# A minibinder against human Mucin-6

The starting design is an 89-residue helical minibinder that lays its third helix across human Mucin-6 (MUC6), with its first helix at one edge of the site. All structures here are computed, and the effect of each change is judged from a prediction of the complex, not from a measurement.

Target sequence: GHCSLEGGSFVTTFDARPYRFHGTCTYILLQSPQLPEDGALMAVYDKSGVSHSETSLVAVVYLSRQDKIVISQDEVVTNNGEAKWLPYKTRNITVFRQTSTHLQMATSFGLELVVQLRPIFQAYVTVGPQFRGQTRGLCGNFNGDTTDDFTTSMGIAEGTASLFVDSWRAGNCPAALERETDPCS

Starting design: DTLREEADRLYDEARKLMEEAIRAFEAGNFEEAFRLAMEAGRLITEAIRLAAEAIKEGDTDPWTILLLRYAEWLAEIVEEFIERVAEEL

Along binder helix 3, P62, W63 and L66 cover a nonpolar patch formed by target A40, M42 and L63, while binder I65 rests against target A170. Binder R69 meets target S153 and W168, and binder Y70 hydrogen-bonds to the backbone of target S32 and G39. Further along, binder W73 lies against target loops and binder E76 pairs with target R136. On helix 1, D8 forms a salt bridge with target R65, and binder Y11 hydrogen-bonds to target D38.

Every change is in the binder. Each mutant is made from, and compared with, the best design so far, called the parent sequence.

## The helix 1 edge and the flanks of helix 3

The first mutant, D8E with L67F, comes out level in the prediction and is not kept. The longer glutamate does not hold the aspartate's salt bridge to target R65, and binder R15 now sits near that like charge. Binder position 67 makes no consistent target contact as either leucine or phenylalanine.

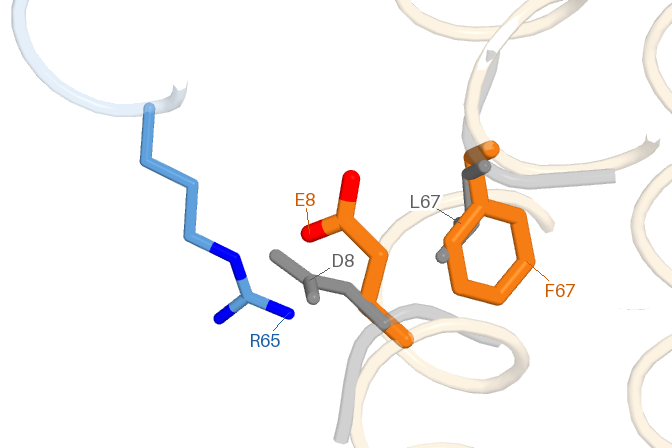
The D8E and L67F mutant near target R65, with old side chains in gray, new ones in orange and target residues in blue. Only one of the repeated predictions is pictured each time, with dashes for its possible hydrogen bonds; only those that persist from model to model count as bonds in the text.

E72M underperforms in silico and is dropped. The glutamate only grazes target S153 and M154, yet with methionine the binder cannot be placed reliably. Such light contacts do not explain the loss, though a polar side chain may suit this rim position.

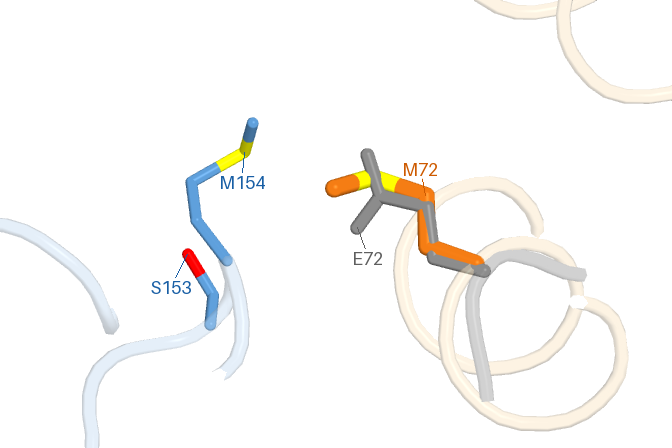
E72M beside target S153 and M154.

With D8Q, predicted affinity rises, and this mutant becomes the parent sequence. The neutral amide gives up the salt bridge and merely brushes target R65, while binder R15 again approaches that arginine. The contacts offer no clear reason for the gain, but they suggest that the original bridge is dispensable.

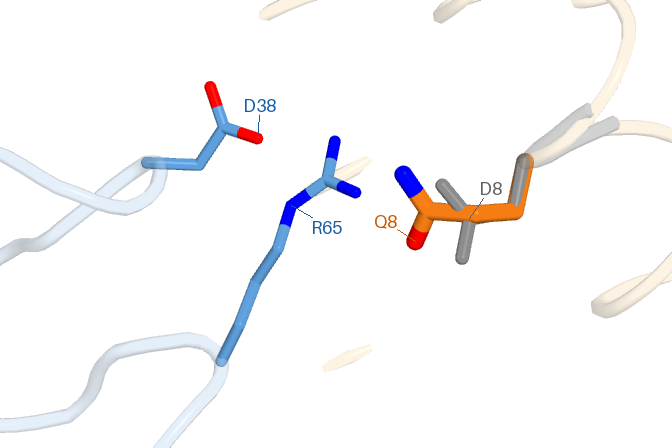
D8Q with target D38 and R65.

I65M leaves predicted binding about where it was, so isoleucine stays. In the parent sequence it lies against target A170 and G171. Methionine keeps only A170, which binder P62 now also reaches, so the flexible chain seems to redistribute contact without adding much.

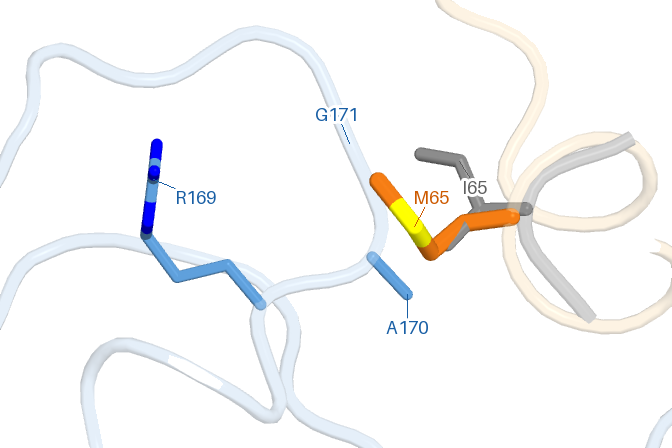
I65M alongside target R169, A170 and G171.

Q8E with I77L probably comes out behind in the prediction and is set aside. Glutamate leans on target R65 and restores the salt bridge, and binder W63 shifts from target S64 to D38. Neither residue at binder position 77 engages the target steadily, and any loss cannot be assigned to one change.

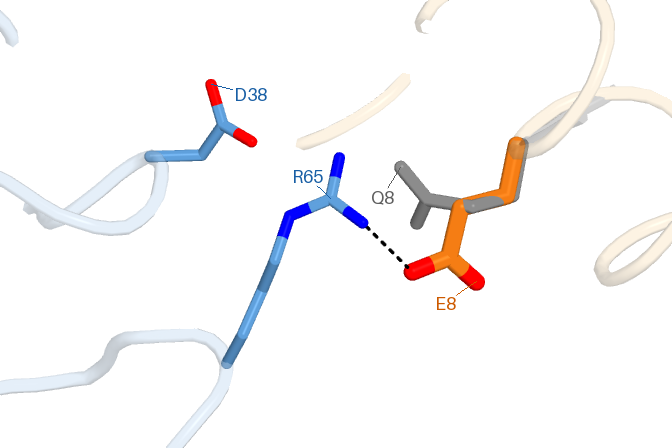
Q8E facing target D38 and R65.

Pairing Q8E with E72Q gives a tie in silico, and the parent sequence stands. The bridge to target R65 and the shift of binder W63 both recur, again without net benefit. Binder Q72 skims target S153 and M154 as glutamate does, hinting that a neutral polar residue is tolerated there, although the two changes could offset each other.

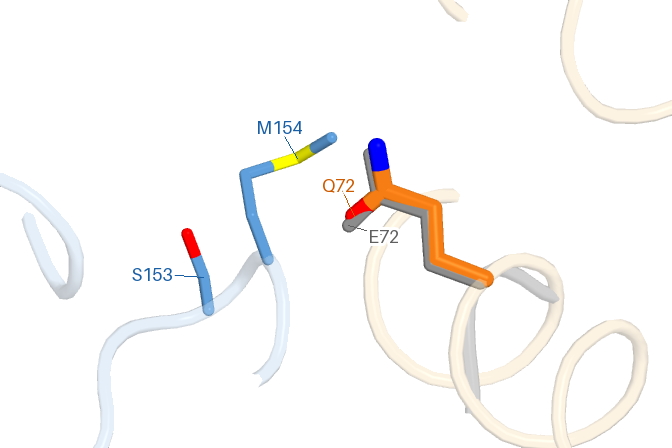
E72Q next to target S153 and M154.

## The loops around target P33, R136 and R65

W73R is predicted to weaken binding greatly and is rejected. The tryptophan spans two target loop segments, Q31 to P33 and Q134 to R136, whereas the arginine mutant has no dependable placement. Arginine likely fails to replace the broad ring surface, and it would bring a positive charge toward target R136.

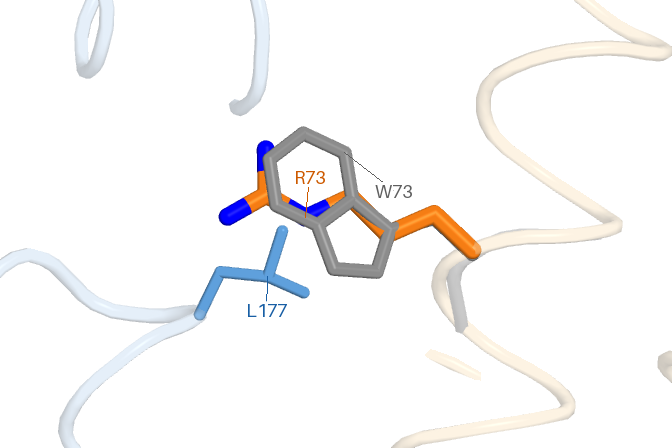
W73R, with the old binder laid onto the new pose and target L177 drawn.

Q8L comes out ahead in the prediction and is carried forward. Like glutamine, leucine makes only glancing contact with target R65, and binder W63 trades target S64 for D38. That trade also occurs in mutants that do not improve, so it is a poor explanation. Leucine's strong preference for helices may help instead.

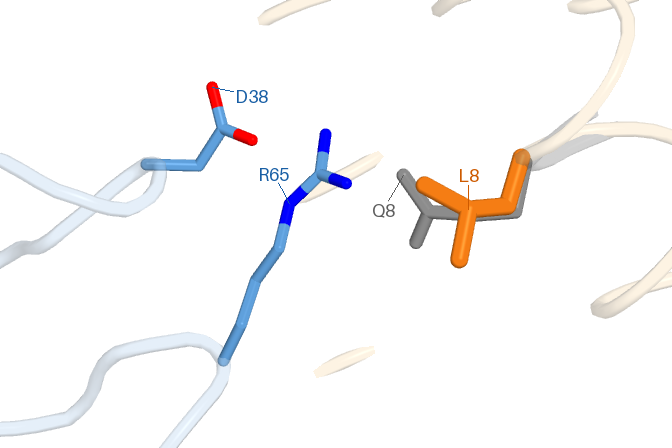
Q8L near target D38 and R65.

For L8E with E76D, predicted affinity falls, and neither change is kept. Binder E8 bridges to target R65, and the shorter D76 still pairs with target R136. Binder L66 gains target L63, but binder R15 loses a salt bridge to target D38 and binder R69 leaves target I28. Aspartate's shorter reach and poorer fit in a helix could be responsible, as could the loss of leucine.

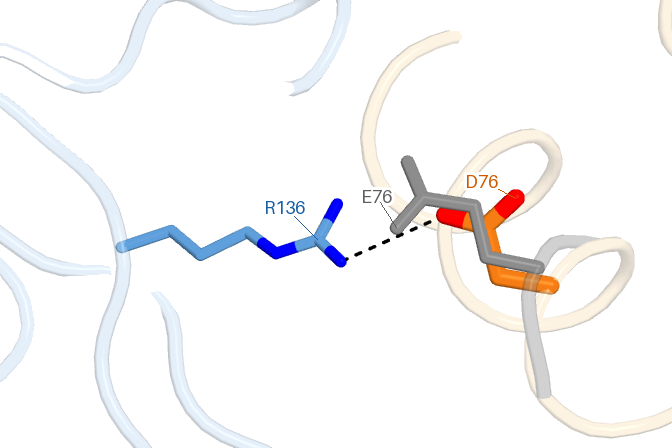
E76D opposite target R136.

## The target's R169 to N172 loop and binder helices 1 and 2

The triple mutant L8E, Y11F and I65Y outperforms the parent sequence in silico and replaces it. Binder Y65 keeps the isoleucine's contacts with target A170 and G171 and adds a hydrogen bond to the G171 backbone. Binder F11, lacking a hydroxyl, gives up the hydrogen bond to target D38 and sits lightly against D38 and R65. Binder E8 pairs with target R65, and binder L66 reaches target L63. The new backbone bond is a plausible source of the gain, since earlier E8 mutants show no advantage, but no mutant separates I65Y from Y11F.

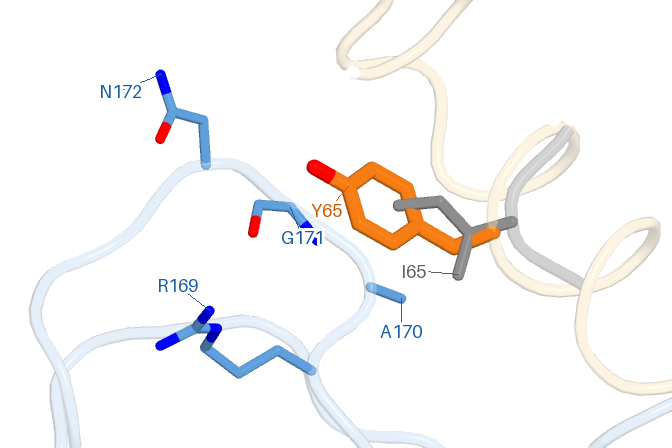
I65Y with target R169, A170, G171 and N172.

M38K makes no appreciable difference to predicted affinity and is not adopted. This helix 2 position has no stable target contact with either side chain. Binder Y65 picks up a hydrogen bond to the backbone of target N172, without evident benefit.

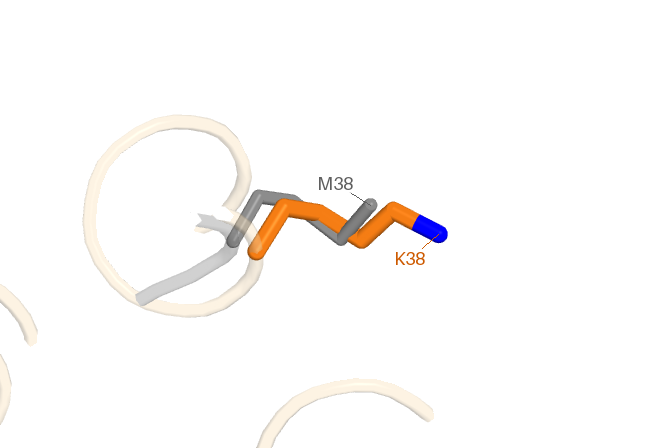
M38K, with no target residue close enough to be drawn.

E8Y, F11Y and Y65I together come out far behind in the prediction, leaving the parent sequence in place. Binder Y8 rests on target R65 but cannot form a salt bridge, and binder I65 holds only target A170, without the backbone bond. Binder Y11 regains its hydrogen bond to target D38, as does binder R69 to target S153. Two more salt bridges disappear, binder D12 to target R65 and binder R15 to target D38, along with a like-charge approach of D12 to target D38. Weaker charge pairing and a looser hold on the loop may both contribute.

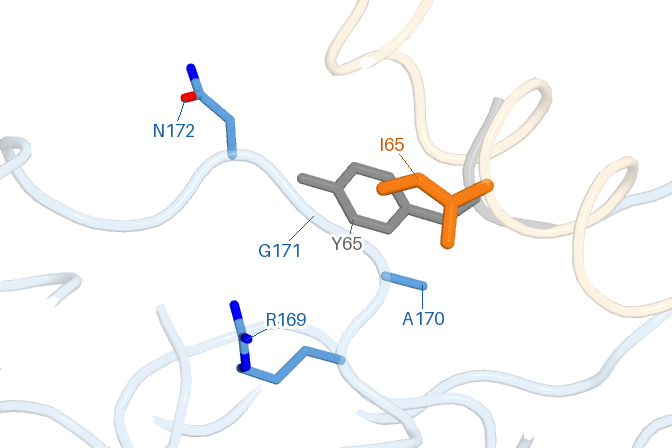
Y65I, made with E8Y and F11Y, beside target R169 to N172.

Combining F11Y and Y65I with E72L makes predicted affinity fall sharply, and the mutant is discarded. Its placement is too uncertain for new contacts to be read. Isoleucine cannot make the tyrosine's bond to target G171, and leucine puts a nonpolar group where glutamate skirts target S153 and M154. The result echoes E72M, though the two reversions may share the blame.

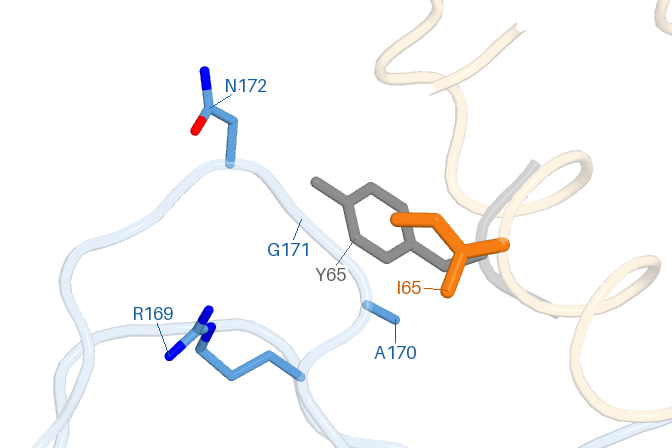
Y65I, made with F11Y and E72L, beside target R169 to N172.

## The loop before helix 3 and the helix's aromatic face

T60D is predicted to strengthen binding slightly and enters the parent sequence. Threonine and aspartate both sit at the fringe of target A170, G171 and N172, while binder Y65 now also lies against target R169. An aspartate just ahead of a helix can stabilize its first turn, which may account for the small gain.

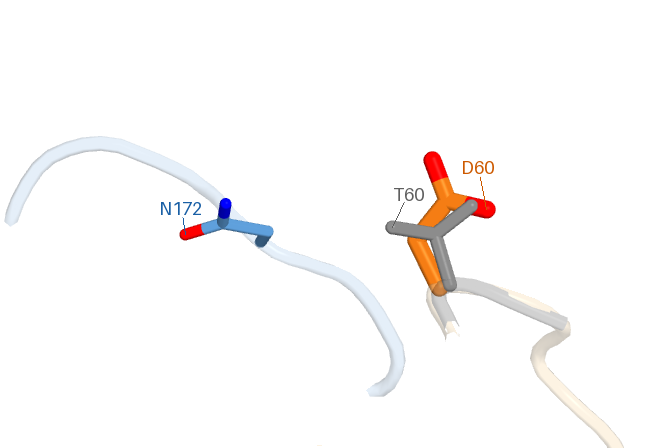
T60D near target N172.

W73Y underperforms by a wide margin in silico, so tryptophan stays. Where the indole covers target Q31 to P33 and Q134 to R136, tyrosine leaves the binder without a well-defined position. Taken with W73R, this suggests that the site needs the size and shape of the fused rings, and that aromatic character alone is insufficient.

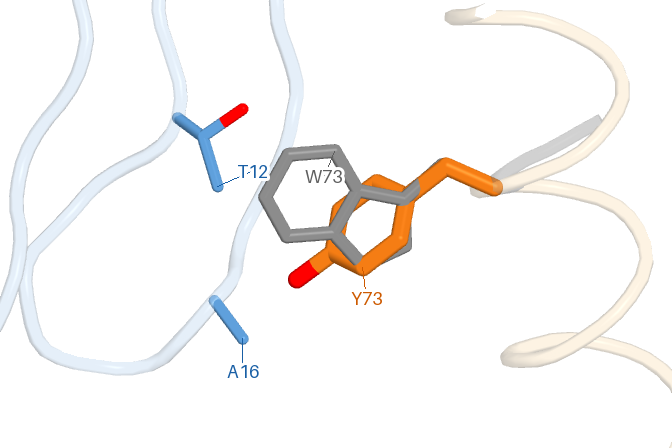
W73Y, with the old binder laid onto the new pose and target T12 and A16 drawn.

## The whole interface

The best design carries D8E, Y11F, T60D and I65Y relative to the start. It comes out far ahead of the starting design in the prediction, with a confidently modelled interface.

Final design: DTLREEAERLFDEARKLMEEAIRAFEAGNFEEAFRLAMEAGRLITEAIRLAAEAIKEGDDDPWTYLLLRYAEWLAEIVEEFIERVAEEL

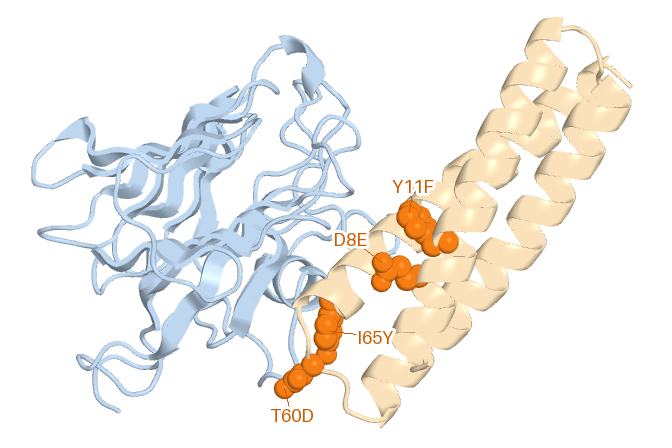
The final complex, with the target in pale blue, the binder in pale orange and the side chains that differ from the start as orange spheres.

The predictions favor an interface carried by binder helix 3, with tryptophan at position 73 spanning the loops around target P33 and R136. Binder P62, W63 and L66 supply nonpolar cover, R69 lies against target I28, S153 and W168, and binder Y70 bonds to target backbone, although none of these five is varied. The best design also has tyrosine at binder position 65 to bond with the target G171 backbone, and glutamate at 76 to pair with target R136. Both preferences rest on combined changes. Aspartate at binder position 60 adds a little.

On helix 1, the favored arrangement sets binder E8 and D12 against target R65 and binder R15 against target D38, with binder F11 alongside. A salt bridge from position 8 is not in itself an advantage, since glutamine improves on aspartate in the prediction and leucine improves on glutamine. The predictions argue most clearly against replacing binder W73 with arginine or a smaller ring, and they favor keeping binder position 72 polar, avoiding methionine and probably leucine.